The target is a bacterial CULT domain-containing protein.

Target sequence: MVYRIEVAGAHRHTFANPHGLVFQIGCFSEATGCRGTGPASDDFTWFSGYEWQVGVCARCGIHLGWRFISHRTSFFGLIVDRLRDTSLHPSQQP

Starting nanobody, numbered sequentially along its chain: QVQLQESGGGLVQPGGSLRLSCAASGTIYGLYYMGWYRQAPGKERELVASILKSGYKEYAESVEGRFTISRDNVKNTLYLQMNSLKPEDTAMYYCRDLFTGSWGQGTQVTVSS

Predicted complex (target, then binder):
């Protein structure tokens, strides 16, 4: 179960990492079946004020995106194409 | 295309050790997020160990303390050191590039007296 949110003015964003790989992500306040793993870092963060850690499928371990963490809140930025591949289903915002 | 080839499996007595290797080729992104899975007959594949680019490692509860994942970025090789092997560790072992989802072909580990 996922709950859509807007961060920095939008739910969906397109970003490139430092190696030039481009990701289309959706932002979610909760994402059942996803977890953050490993250390948090602010290196090349896409959202000012947030650190990121790798976000993975809790069942199968595959990379789904990132967990973004600030002193006040956290959210998941999940790669849209991988939500279809892992059978995770976006929920409608209430 | 990432290509992954496992080796180092075999037959070993309980309490023994094996070291699995996974040679990676065809990647332009290096070994960013890698894991070892295993599949026993009649069971689903399960994640046994994973390693991030940072060196952060995770293990399944059933193998923690006995197995060690590592990698050599110069040789583009992922390793699984398996110590204190038990009959329940018998399975086909697979490496996986967890960033791309690509699988290796597998290497058999059999623990039997």
């Amino acid at each position: 179960m996922v709950y859509r949110i807007e961060v920095a003015g939008a739910h969906r964003h397109t970003f490139a990492n430092p190696h030039g790989l481009v990701f289309q992500i959706g932002c979610f306040s909760e994402a059942t079946g996803c977890r953050g793993t490993g250390p948090a870092s602010d290196d090349f963060t896409w959202f000012s004020g947030y650190e990121w850690q790798v976000g993975v499928c809790a069942r199968c371990g595959i990379h789904l995106g990132w967990r973004f963490i600030s002193h006040r809140t956290s959210f998941f930025g999940l790669i849209v194409d991988r939500l279809r591949d892992t059978s995770l289903h976006p929920s409608q915002q209430p | 295309q990432v290509q992954l080839q496992e080796s180092g499996g075999g037959l070993v007595q309980p309490g023994g050790s094996l070291r699995l290797s996974c040679a990676a080729s065809g990647t332009i992104y290096g070994l960013y997020y890698m894991g070892w899975y295993r599949q026993a007959p009649g069971k689903e594949r399960e994640l046994v160990a994973s390693i991030l680019k940072s060196g952060y490692k995770e293990y399944a509860e059933s193998v923690e303390g006995r197995f060690t994942i590592s990698r050599d970025n110069v040789k583009n090789t992922l390793y699984l050191q398996m110590n204190s092997l038990k009959p329940e560790d018998t399975a086909m072992y697979y490496c996986r590039d967890l960033f791309t989802g690509s699988w290796g072909q597998g290497t058999q580990v059999t623990v039997s007296s």

The structures and binding effects described here may be plausible, but all are computed rather than measured.

Design 1. Binder L52 lies against target T37 and V54, binder Y56 rests on target G38 and P39, and binder G101 grazes target I62. What do L52Q, Y56F and G101L do together?

Result: The combination is predicted to be neutral, so the starting nanobody remains the reference, the best design so far. Q52 hydrogen-bonds to the backbone of target T37, F56 keeps the ring contacts, and L101 reaches target I62 and R82, with no net gain.

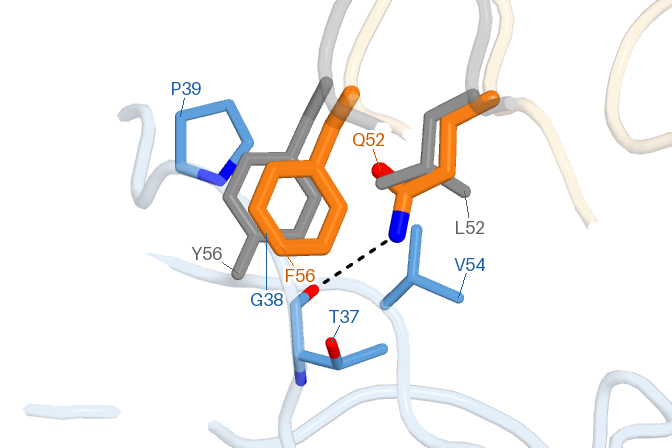
L52Q and Y56F near target T37, G38, P39 and V54, with old side chains gray, new ones orange and target residues blue. Each close-up shows one of several predicted models, with close polar atoms joined by dashes; some don't hold up in repeat predictions, and the text doesn't count them.

Design 2. Binder Y33 contacts target V56, G61 and H63, while binder F99 sits against target L21, F23 and H63. What if both turn acidic along with L52, through Y33D, L52E and F99E?

Result: The set is predicted to be strongly deleterious, and no reliable binding pose emerges. Burying three charges against largely nonpolar surface is probably costly, though their effects cannot be separated.

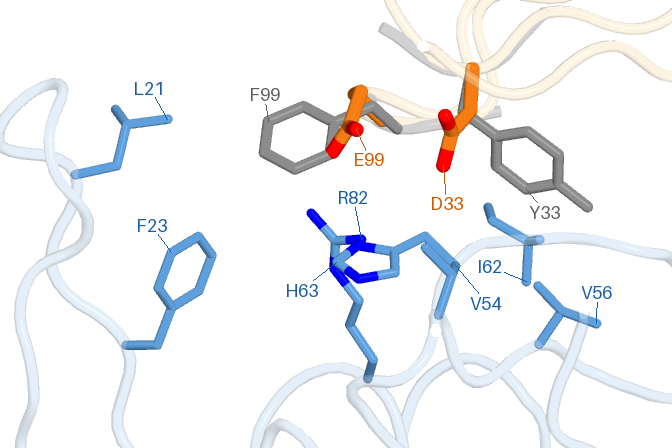
F99E and Y33D overlaid on the reference pose, near target L21, F23, V56 and H63.

Design 3. Binder E58 forms a salt bridge with target R35 and a hydrogen bond with target T37. How does E58K fare alongside F99S and G101A in CDR3?

Result: A large deleterious effect is predicted, leaving the nanobody's placement uncertain. Lysine may repel target R35, and serine cannot replace an aromatic ring's packing, but no single mutation can be blamed.

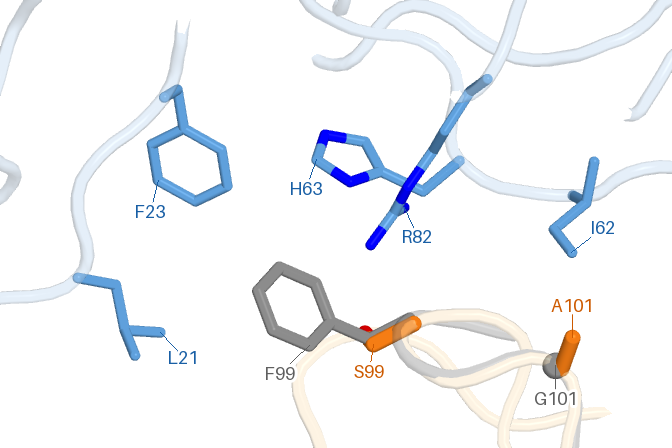
F99S and G101A overlaid on the reference pose, near target L21, F23, I62 and H63.

Design 4. Binder Y32 leans on target H19 and hydrogen-bonds to it. What happens when Y32D accompanies L52Q and Y56F, which face the target's T37 to P39 loop?

Result: The trio is predicted to be beneficial and becomes the reference. D32 keeps a hydrogen bond to target H19, Q52 adds one to the backbone of target T37, and F56 covers target G38 and P39. Comparison with design 1 suggests that Y32D contributes, although it is not tested alone.

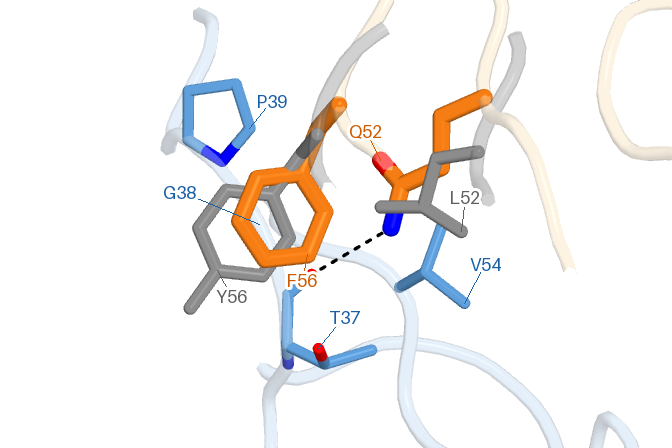
L52Q and Y56F beside target T37, G38, P39 and V54.

Design 5. Binder Q52 now touches target V54 and bonds to the backbone of target T37. What does the reversion Q52L do?

Result: It is predicted to be strongly deleterious. Leucine touches both residues, but its side chain cannot hydrogen-bond, which suggests that the glutamine amide matters in this background.

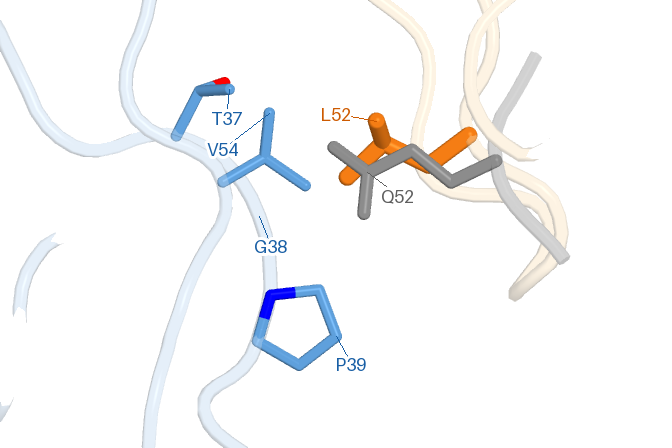
Q52L beside target T37, G38, P39 and V54.

Design 6. How does E58L, at the binder residue that pairs with target R35 and T37, affect the complex?

Result: The prediction is strongly deleterious, with no dependable pose. Leucine can supply neither the salt bridge nor the hydrogen bond, so the carboxylate probably serves as an anchor.

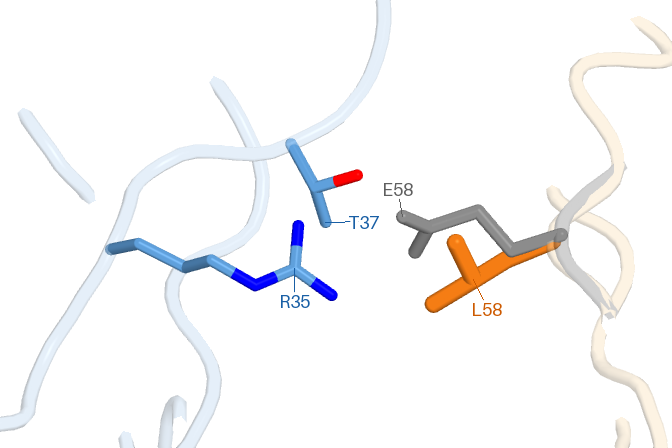
E58L overlaid on the reference pose, near target R35 and T37.

Design 7. Binder G30, in CDR1, only brushes target H19. What follows from G30D?

Result: This mutation is predicted to be highly deleterious, even though D30 now rests against target H19. The contacts do not explain the loss.

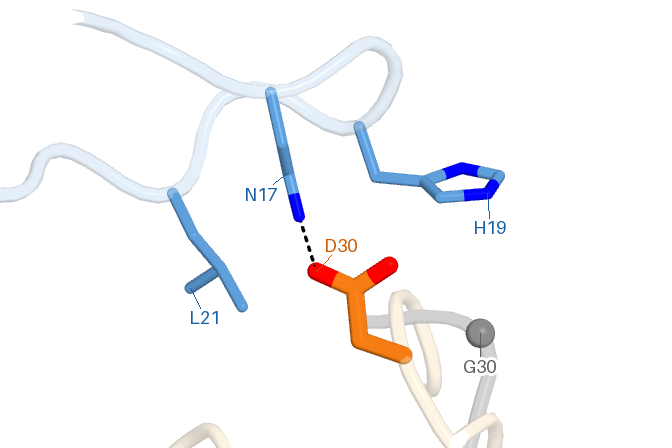
G30D near target N17, H19 and L21.

Design 8. What about the opposite charge, G30R, at the same glycine beside target H19?

Result: Arginine is also predicted to be highly deleterious, despite touching target H19 and hydrogen-bonding to it. Since both charges fare badly, the loop may depend on glycine's small size or backbone freedom.

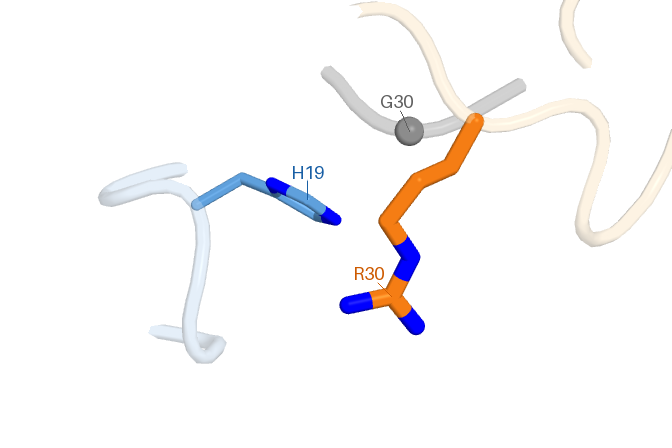
G30R beside target H19.

Design 9. Binder Q52 reaches target V54 and the backbone of target T37. What is the effect of Q52N, which keeps the amide on a side chain one carbon shorter?

Result: A strongly deleterious effect is predicted, and the binder cannot be placed with confidence. Together with Q52L, this suggests that the site needs both a polar group and enough length to deliver it.

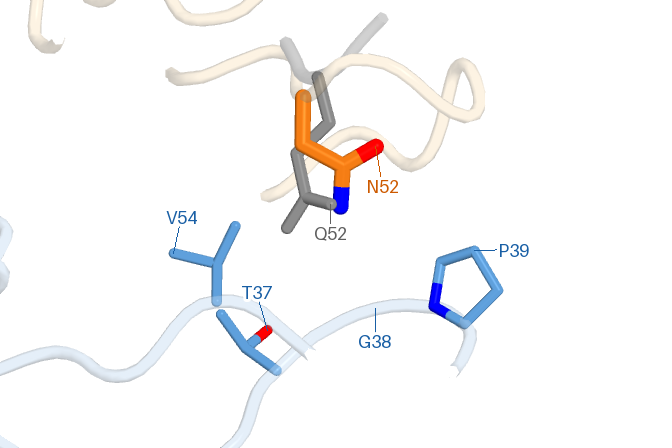
Q52N overlaid on the reference pose, near target T37, G38, P39 and V54.

Design 10. Binder T100, in CDR3, lies against target L21. How does the more hydrophobic T100I compare?

Result: It is predicted to be deleterious. I100 still meets target L21 and gains no partner, so the contacts offer no clear cause. Threonine's smaller size or hydroxyl may suit the loop better.

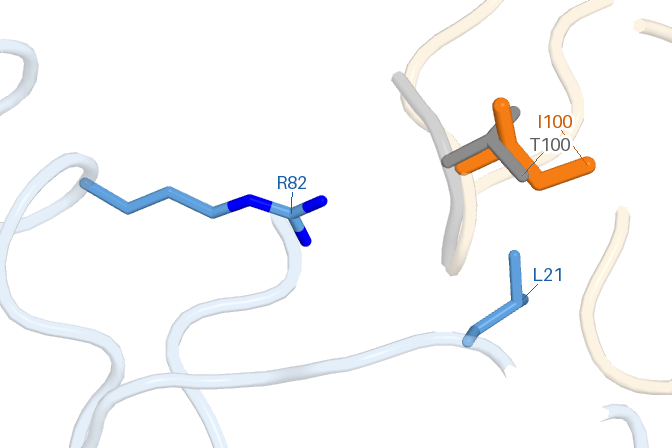
T100I near target L21 and R82.

Design 11. Binder R96, at the base of CDR3, has no persistent contact with the target. What does R96A do?

Result: The mutation is predicted to be beneficial and is carried into the reference. A96 makes no lasting contact either, but binder Y37 gains a hydrogen bond to the backbone of target G61 and binder F99 reaches target V54, while binder Y29 leaves target H19. The effect is probably indirect, perhaps because removing a bulky charge lets nearby residues settle differently.

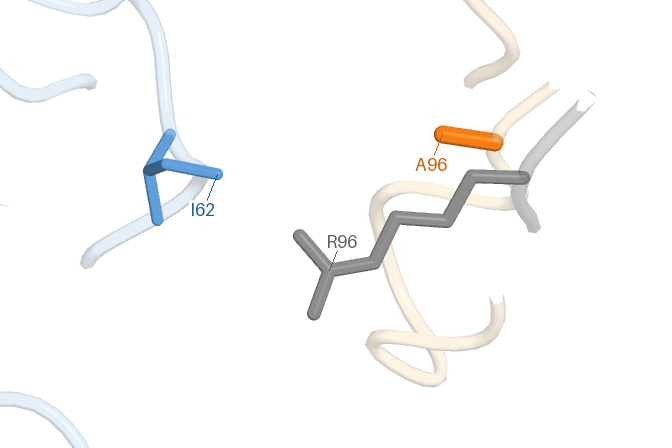
R96A shown with target I62.

Design 12. Binder L98, also in CDR3, makes a backbone hydrogen bond with target R82. What comes of swapping in its isomer, with L98I?

Result: The swap is predicted to be strongly deleterious, although the bond persists, I98 touches target H63 and binder F99 meets target W66. Isoleucine branches next to the backbone and may strain the loop.

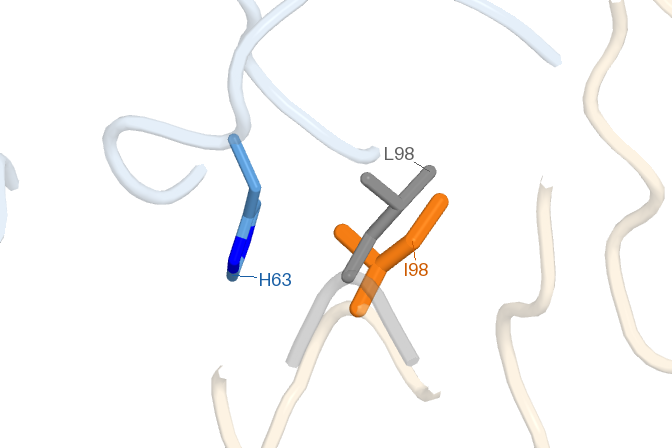
L98I beside target H63.

Design 13. The ring of binder F56 covers target G38 and P39. How does F56Q fare?

Result: Glutamine here is predicted to be highly deleterious, and no trustworthy pose is found. Glycine and proline offer a surface suited to an aromatic ring, which a flexible polar side chain probably matches poorly.

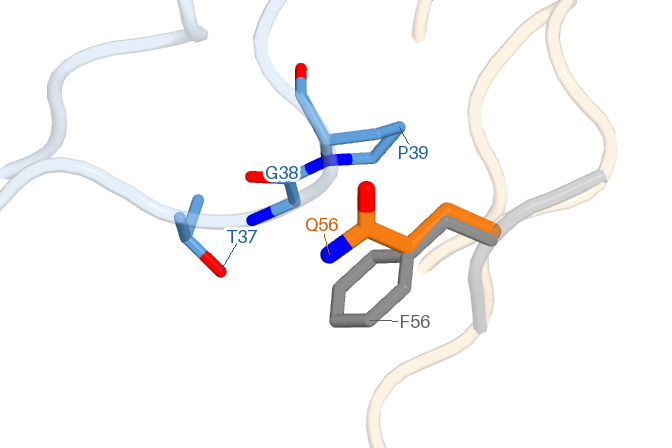
F56Q overlaid on the reference pose, near target T37, G38 and P39.

Design 14. Binder D32 bonds to target H19, binder Q52 to the backbone of target T37, and binder F56 rests on target G38 and P39. What do D32Y, Q52I and F56Y do together?

Result: They are predicted to be strongly deleterious, with no well-defined pose. Losing Q52 is a likely contributor, given designs 5 and 9, but the two restored tyrosines may share responsibility.

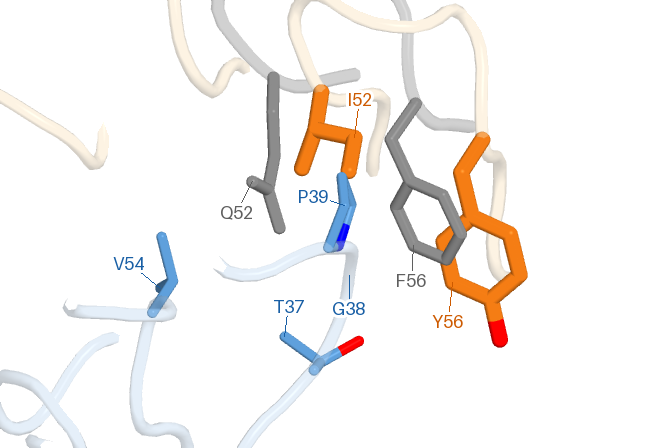
Q52I and F56Y with target T37, G38, P39 and V54.

Design 15. What happens when L98G removes the side chain from binder L98, which has a backbone hydrogen bond with target R82?

Result: The prediction is beneficial, and this design becomes the reference. G98 makes backbone hydrogen bonds with both target H63 and R82, although binder D32 loses its bond to target H19. Glycine's flexibility may let the main chain fit more closely. Binder F99 also meets target W66, but it does so with L98I too, so that alone cannot explain the gain.

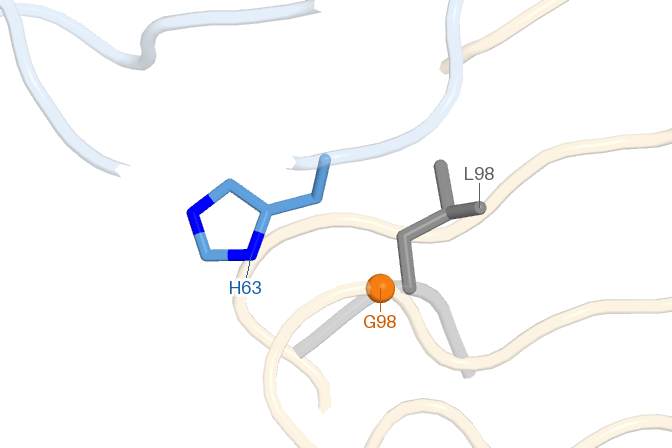
L98G beside target H63.

Design 16. Binder G101 now makes only glancing contact with target R82. What does G101L do on its own?

Result: It is predicted to be neutral, and the reference keeps glycine. L101 settles against target R82 and binder Y37 touches target I62, but these contacts apparently add little.

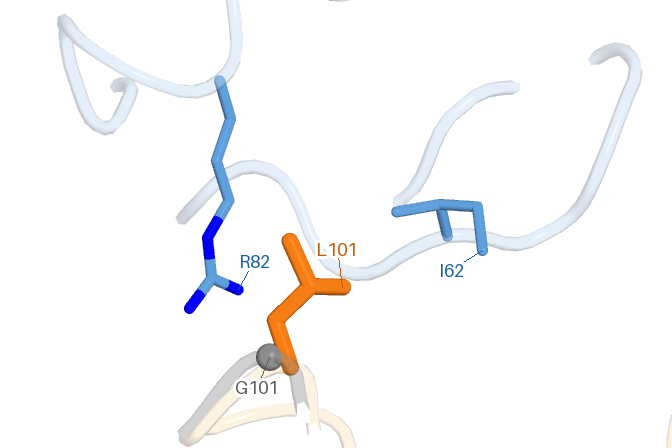
G101L near target I62 and R82.

Design 17. How does F56L, which puts an aliphatic side chain in place of the binder's ring over target G38 and P39, compare?

Result: Leucine is predicted to be deleterious. It keeps both contacts, and binder S54 reaches target P39, but binder Y37 and L47 lose their packing against target G61. With the larger penalty for F56Q, this suggests that nonpolar character helps and a flat ring fits better still.

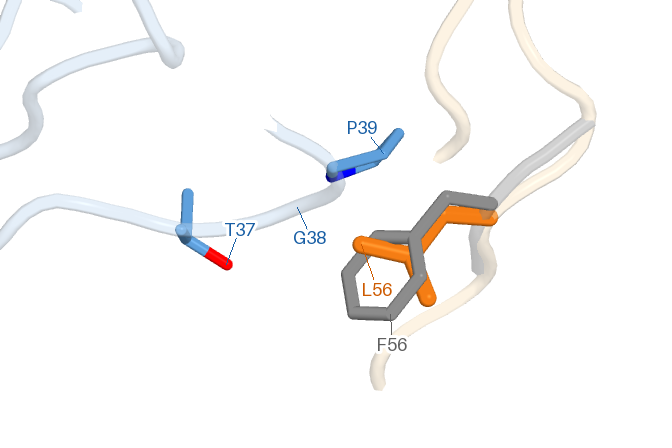
F56L near target T37, G38 and P39.

The best overall is design 15, which carries Y32D, L52Q, Y56F, R96A and L98G. Together these mutations are predicted to be strongly beneficial relative to the start, and the interface is modelled with confidence.

Final sequence: QVQLQESGGGLVQPGGSLRLSCAASGTIYGLDYMGWYRQAPGKERELVASIQKSGFKEYAESVEGRFTISRDNVKNTLYLQMNSLKPEDTAMYYCADGFTGSWGQGTQVTVSS

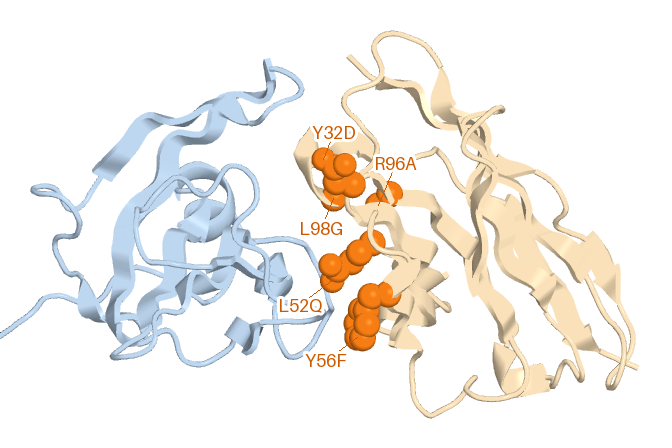
The final complex, with the target pale blue, the binder pale orange and side chains that differ from the start as orange spheres.

Against this target, the predictions favor a CDR2 with glutamine at 52 to reach the backbone of target T37, phenylalanine at 56 over target G38 and P39, and glutamate at 58 opposite target R35. In CDR3 they favor alanine at 96, glycine at 98 for backbone bonds with target H63 and R82, and threonine at 100 against target L21. Aromatic binder residues Y33 and F99 sit against target H63 and appear worth keeping, though they, like the aspartate at 32, are tested only in combinations. The modelled framework adds Y37 and L47 against target G61, and an E44 salt bridge to target R59.

The predictions argue against charged replacements for binder G30, a shorter or nonpolar side chain at 52, loss of the ring at 56 or the acid at 58, and isoleucine at 98 or 100, even where the new residue appears to add contacts.